# Side-chain substitutions in a nanobody against a Treponema dehydratase

The target was the 3-hydroxylacyl-ACP dehydratase of Treponema, an enzyme of fatty acid synthesis. The site comprised strands and adjoining loops, where hydrophobic side chains lay among polar and charged ones.

Target sequence: MTDDALPQQMDRSMIEKLLPHKGKMFLQDRITSYDPEANIICTEFDVKEDCIFYDVAAGGIPGWASFEIMAQGISALASIKRILRHDMTPPKSGVVLSVTDFSAAQSVFKKGEVLYMTVSEDCCVGNVYKYFCRLYLDRDKTDLKIQTNISVMEVDDIRGVLENNV

Starting nanobody (VHH): EVQLVESGGGLVQAGGSLRLSCVASGIQYPTIVVAWYRQPPGNERDWVATIYDDGHRQADSVKGRFTVSRDNAKNTLYLQMNSLEPEDTATYYCWDANRNIWGQGTLVTVSS

All structures and outcomes were computed, and none was measured. Numbering ran sequentially along each chain, without an antibody scheme. Each trial modified the best binder so far, called the current lead.

## 1. p.Ile27Pro and p.Tyr52Trp

In the starting binder, CDR1 Ile27 grazed target Asp140 and Thr142, while CDR2 Tyr52 rested against target Ser120 and Phe132. The binder with both substitutions was a far weaker predicted hit and was discarded. It could not be placed reliably on the target, so contacts offered no explanation.

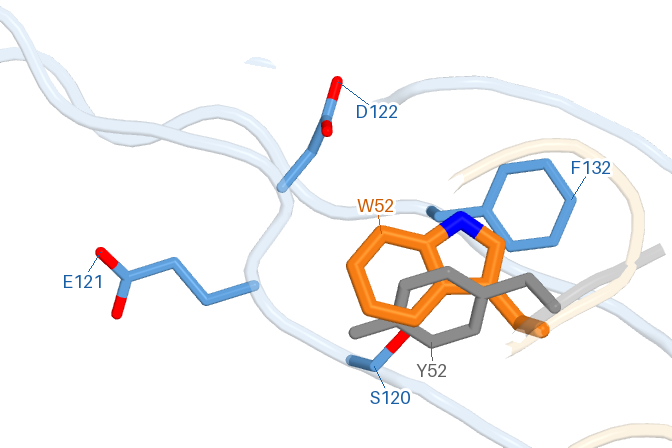
Substitution p.Tyr52Trp beside target Ser120, Glu121, Asp122 and Phe132, with the old side chain gray, the new orange and target residues blue. In every panel, a dashed line is a polar contact in that particular model; the text goes by what most predictions agree on, which may be fewer bonds.

## 2. p.Tyr52Leu and p.Asp53Pro

Binder Tyr52 lay against target Ser120 and Phe132, and its neighbor Asp53 only brushed target Tyr136. The variant's predicted affinity increased, and it became the current lead. Leu52 met target Asp122, while Pro53 packed against target Phe132 and Arg134. A nonpolar ring may have suited that surface better than a carboxylate, although neither substitution was tested alone.

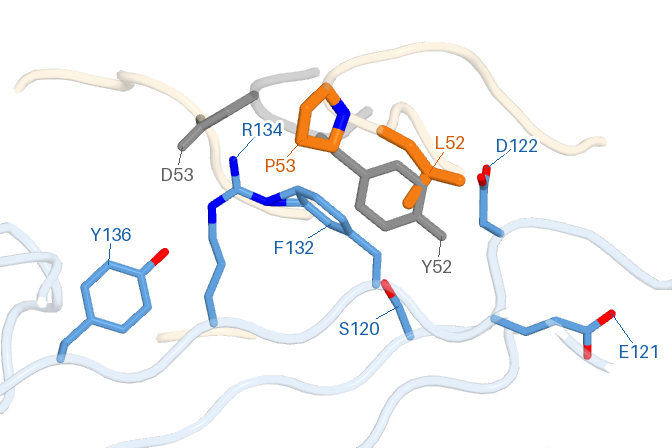
Substitutions p.Tyr52Leu and p.Asp53Pro near target Asp122, Phe132 and Arg134.

## 3. p.Gln28Thr, p.Val33Tyr and p.Asp54Asn

In CDR1, Gln28 had no stable partner and Val33 touched target Ile40 and Thr118; CDR2 Asp54 sat near the like charge of target Asp122. Under these substitutions, modelled binding was worse, and the current lead was retained. Tyr33 additionally reached target Ser120 and Asn54 hydrogen-bonded to Asp122, but binder Tyr37 lost its packing against target Asp35. That framework loss may have offset the local gains.

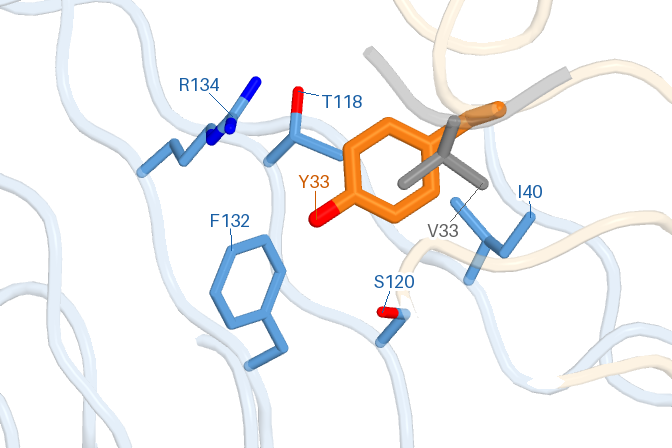
Substitution p.Val33Tyr near target Ile40, Thr118 and Ser120.

## 4. p.Arg57Gln, p.Trp95Phe and p.Ala97Ile

CDR2 Arg57 hydrogen-bonded to the target's Ala38 backbone and touched its Asp122. In CDR3, Trp95 contacted target Asp35, while Ala97 met target Ile40 and bonded through its backbone to target Ser33. Per the model, the substitutions probably lowered affinity, and they were dropped. The binder shifted, bringing Gln57 to target Asn127, Phe95 to target Val125 and Ile97 to the surrounding stretch. Changing several anchors together may have unsettled the original placement.

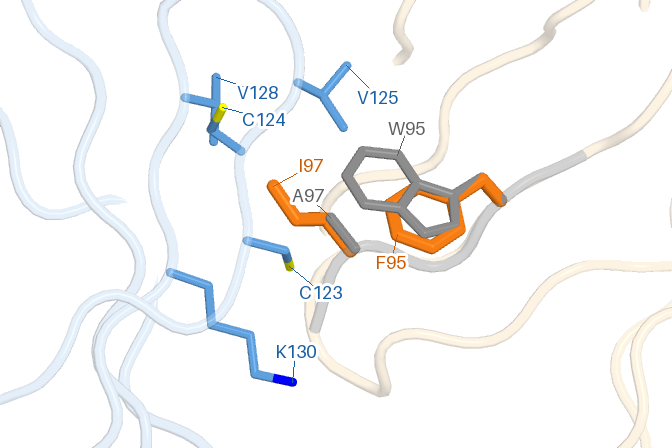
Substitutions p.Ala97Ile and p.Trp95Phe near target Cys123, Val125 and Lys130, with the old binder superposed on the new pose.

## 5. p.Tyr29Ser, p.Arg57Lys and p.Asn98Glu

CDR1 Tyr29 lacked a persistent contact, Arg57 engaged target Ala38 and Asp122, and CDR3 Asn98 hydrogen-bonded to target Thr118 and touched target Lys141. The substituted binder was a weaker predicted hit than the current lead and was set aside. Lys57 bonded to the target's Glu121 backbone, and Glu98 formed a salt bridge with target Arg134. These apparently favorable contacts did not explain the decline.

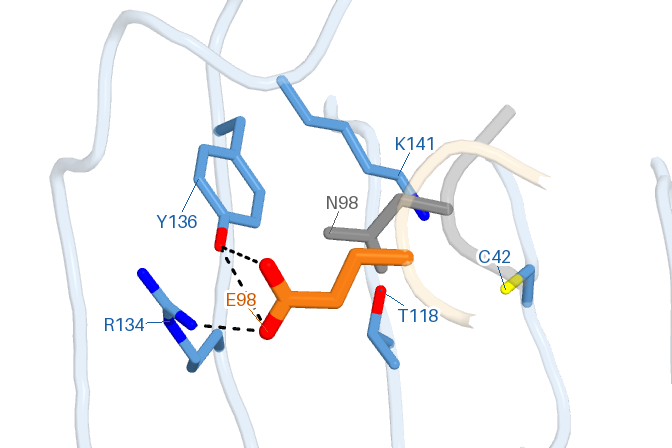
Substitution p.Asn98Glu near target Thr118, Arg134, Tyr136 and Lys141.

## 6. p.Ile32Asp, p.Val33Tyr and p.Asp54Asn

CDR1 Ile32 scarcely reached target Tyr136, Val33 lay on target Ile40 and Thr118, and Asp54 faced target Asp122. The variant's computed affinity increased, making it the current lead. Asp32 formed a salt bridge with target Arg134, Tyr33 kept valine's partners, and Asn54 replaced a likely repulsion with a hydrogen bond to Asp122. Trial 3 had shared the latter two substitutions, which pointed to the salt bridge as the difference, although that trial had also altered binder position 28.

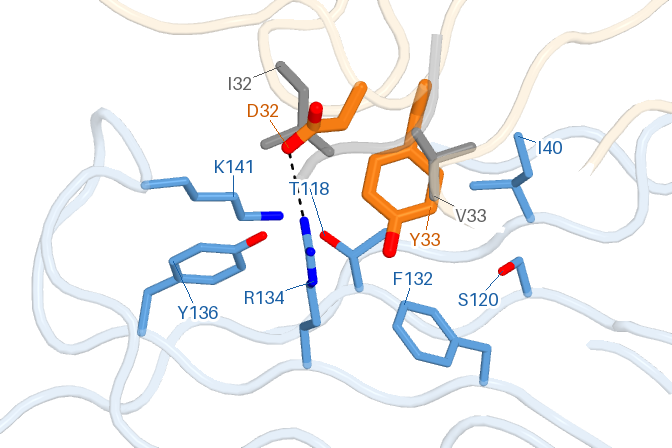
Substitutions p.Val33Tyr and p.Ile32Asp near target Ile40, Thr118 and Arg134.

## 7. p.Ala97Ile and p.Asn98Glu

Binder Ala97 engaged target Ser33 and Ile40, and Asn98 engaged target Thr118 and Lys141. Under this pair, predicted binding was better, and both were carried forward. Ile97 kept alanine's contacts and added target Asp35. Glu98 retained the Thr118 hydrogen bond, touched target Cys42 and formed a salt bridge with Lys141, while binder Tyr33 gained a hydrogen bond to target Ser120. Fuller packing and charge pairing plausibly helped. Each substitution had earlier appeared in a weaker variant, suggesting that the accompanying changes mattered.

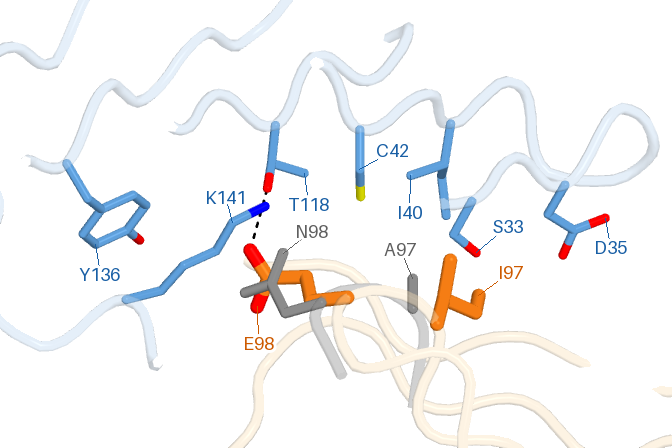
Substitutions p.Asn98Glu and p.Ala97Ile near target Asp35, Ile40, Thr118 and Lys141.

## 8. p.Gln28Thr and p.Arg57Lys

Binder Gln28 still had no regular partner, and Arg57 now merely rested on target Ala38. Per the model, the pair probably boosted affinity, and the variant became the current lead. Thr28 remained unengaged, whereas Lys57 hydrogen-bonded to the backbones of target Ala38 and Glu121. An amine linking two backbone carbonyls offered a plausible explanation, but its contribution was not isolated.

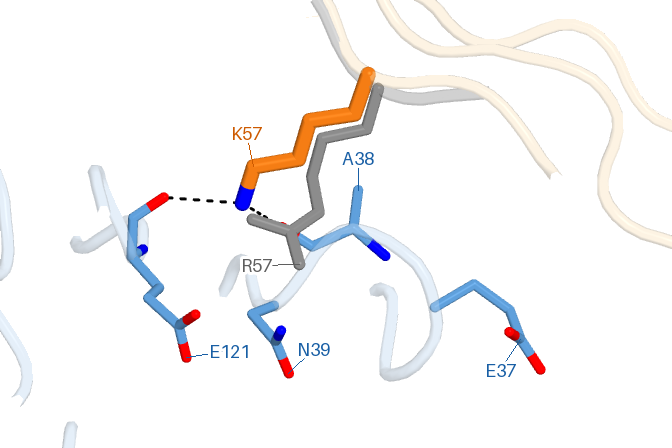
Substitution p.Arg57Lys near target Glu37, Ala38, Asn39 and Glu121.

## 9. p.Pro53Phe, p.Asn54Gly and p.Glu98Thr

Binder Pro53 lay against target Phe132 and Arg134, Asn54 skimmed that phenylalanine, and Glu98 held target Cys42, Thr118 and Lys141. The resulting binder was a far weaker predicted hit and was rejected. No dependable pose emerged, so a reshaped CDR2 and the lost charge remained only possible causes.

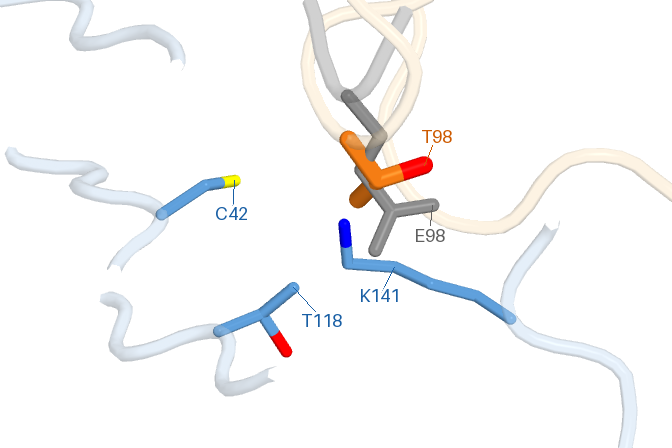
Substitution p.Glu98Thr near target Cys42, Thr118 and Lys141.

## 10. p.Tyr33Pro, p.Ile97Ser and p.Glu98Asp

Binder Tyr33 covered target Ile40, Thr118 and Ser120; Ile97 packed against target Asp35 and Ile40; and Glu98 paired with target Lys141. The variant's predicted affinity decreased sharply, leaving the current lead in place. In a shifted pose, Pro33 met target Phe132 and Arg134, and Ser97 retained only Ile40. Asp98 paired with Arg134, which lost its salt bridge to binder Asp32. The smaller side chains probably could not sustain the previous arrangement.

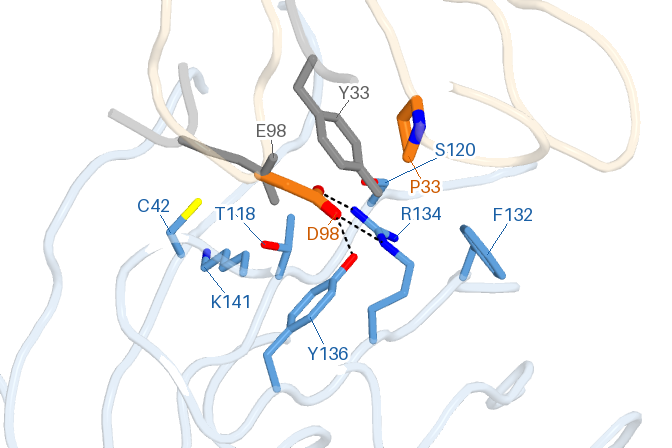
Substitutions p.Glu98Asp and p.Tyr33Pro near target Thr118, Phe132, Arg134 and Lys141.

## 11. p.Tyr29Asn and p.Leu52Pro

In the current lead, Tyr29 lay on target Asp140 and Thr142, and Leu52 on target Ile40. Under these substitutions, computed binding was worse, and neither was kept. Asn29 made only glancing contacts, Pro52 had no lasting partner, and binder Pro53 lost target Phe132. Reduced packing by both loops was the likely cost.

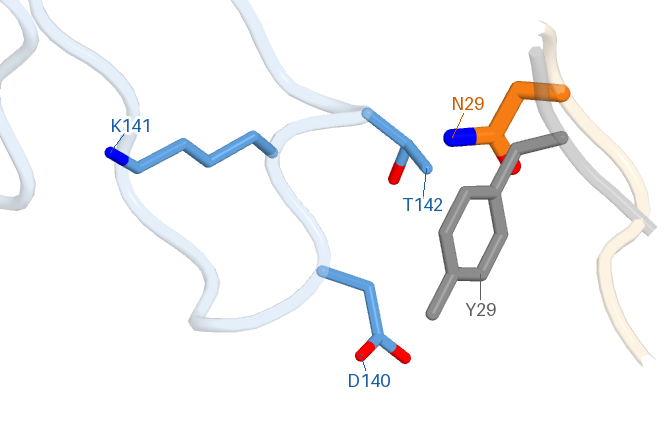
Substitution p.Tyr29Asn near target Asp140, Lys141 and Thr142.

## 12. p.Tyr29Asn, p.Leu52His and p.Asn100Thr

Binder Tyr29 contacted the target's Asp140 loop, Leu52 its Ile40, and CDR3 Asn100 its Ser33. Per the model, the substitutions probably lowered affinity greatly, and they were discarded. Thr100 preserved its contact, but Asn29 kept only target Thr142 and His52 moved to target Ser120. Binder Tyr33 lost its Ser120 hydrogen bond and Lys57 released target Ala38, suggesting that the disturbance spread beyond the substituted positions.

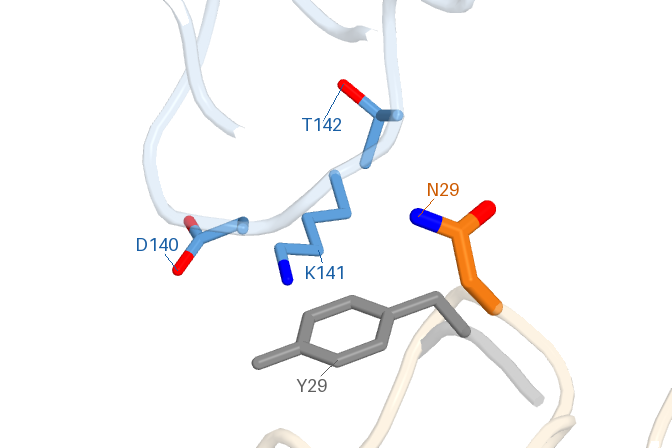
Target Asp140, Lys141 and Thr142 around p.Tyr29Asn.

## 13. p.Tyr33Gln and p.Leu52Arg

Binder Tyr33 and Leu52 shared target Ile40, with the tyrosine also engaging target Thr118 and Ser120. The binder with both replacements was a far weaker predicted hit than the current lead, which stood. Gln33 touched target Phe132, and Arg52 formed a salt bridge with target Asp122. Neither contacted Ile40, and the new polar interactions apparently could not replace that hydrophobic packing.

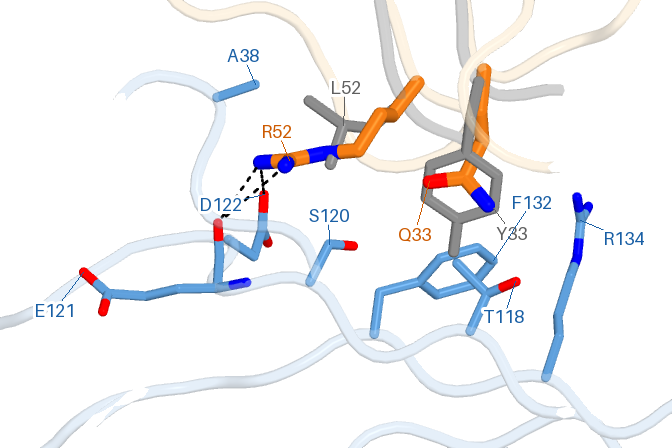
Substitutions p.Tyr33Gln and p.Leu52Arg near target Ser120, Asp122 and Phe132, with the old binder superposed on the new pose.

## 14. p.Tyr29Asn and p.Glu98Gly

Binder Tyr29 rested on target Asp140 and Thr142, while Glu98 engaged target Cys42, Thr118 and Lys141. The variant's modelled affinity decreased greatly, and it was not retained. Asn29 found no consistent partner, and Gly98 made only a backbone hydrogen bond to Lys141. Losing both side chains' hold on this target loop probably contributed.

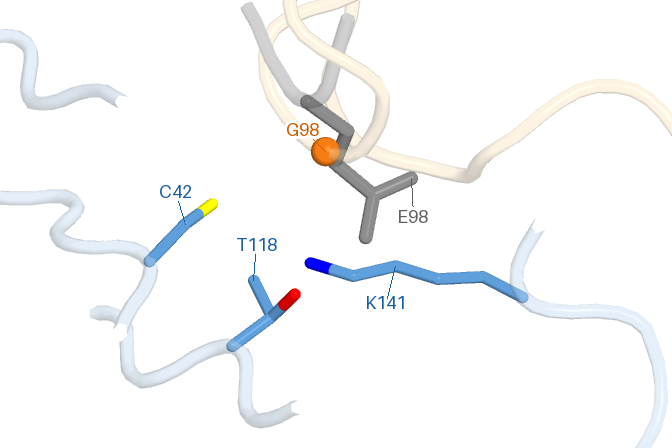
Substitution p.Glu98Gly near target Cys42, Thr118 and Lys141.

## 15. p.Tyr29Leu, p.Tyr33Leu and p.Asn100Lys

Binder Tyr29 touched the target's Asp140 loop, Tyr33 spanned its Ile40, Thr118 and Ser120, and Asn100 met its Ser33. Under these substitutions, predicted binding was far worse, and they were rejected. Leu29 disengaged and Leu33 lost Ser120, although Lys100 added contacts with target Gln8, Gln9 and Thr32. Hydrophobicity alone seemed unable to replace tyrosine's reach and hydroxyl group.

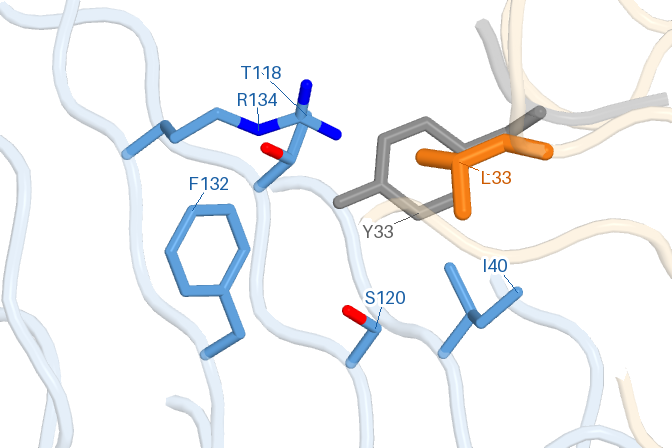
Substitution p.Tyr33Leu near target Ile40, Thr118 and Ser120.

## The final design and the target's preferences

The best design overall came from trial 8 and was predicted to bind far better than the starting nanobody. It accumulated the substitutions of trials 2, 6, 7 and 8.

Final sequence: EVQLVESGGGLVQAGGSLRLSCVASGITYPTDYVAWYRQPPGNERDWVATILPNGHKQADSVKGRFTVSRDNAKNTLYLQMNSLEPEDTATYYCWDIERNIWGQGTLVTVSS

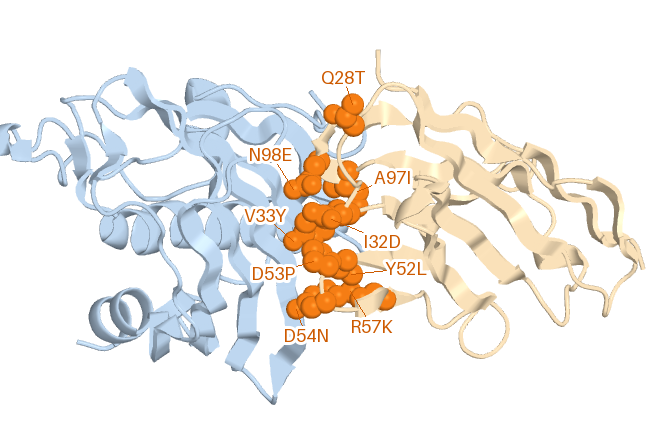
The final complex, with the target pale blue, the binder pale orange and side chains differing from the start as orange spheres.

The predictions favored a binder that surrounded target Ile40 with substantial nonpolar surface: leucine at 52, isoleucine at 97 and a tyrosine at 33 that also hydrogen-bonded to target Ser120. Around this core they favored complementary polar groups, with Asp32 facing target Arg134, Glu98 reaching target Lys141 and Thr118, Lys57 bonding to target backbone, and neutral asparagine at 54. Binder Pro53 on target Phe132, Tyr29 on the target's Asp140 loop, and Tyr37 and Trp95 on target Asp35 extended the interface.

The predictions disfavored combinations that removed the tyrosines at binder positions 29 or 33, shortened Glu98, or replaced Leu52 with proline, histidine or arginine, even when new polar contacts appeared. Because substitutions were always tested together, these preferences applied most securely to the combination as a whole.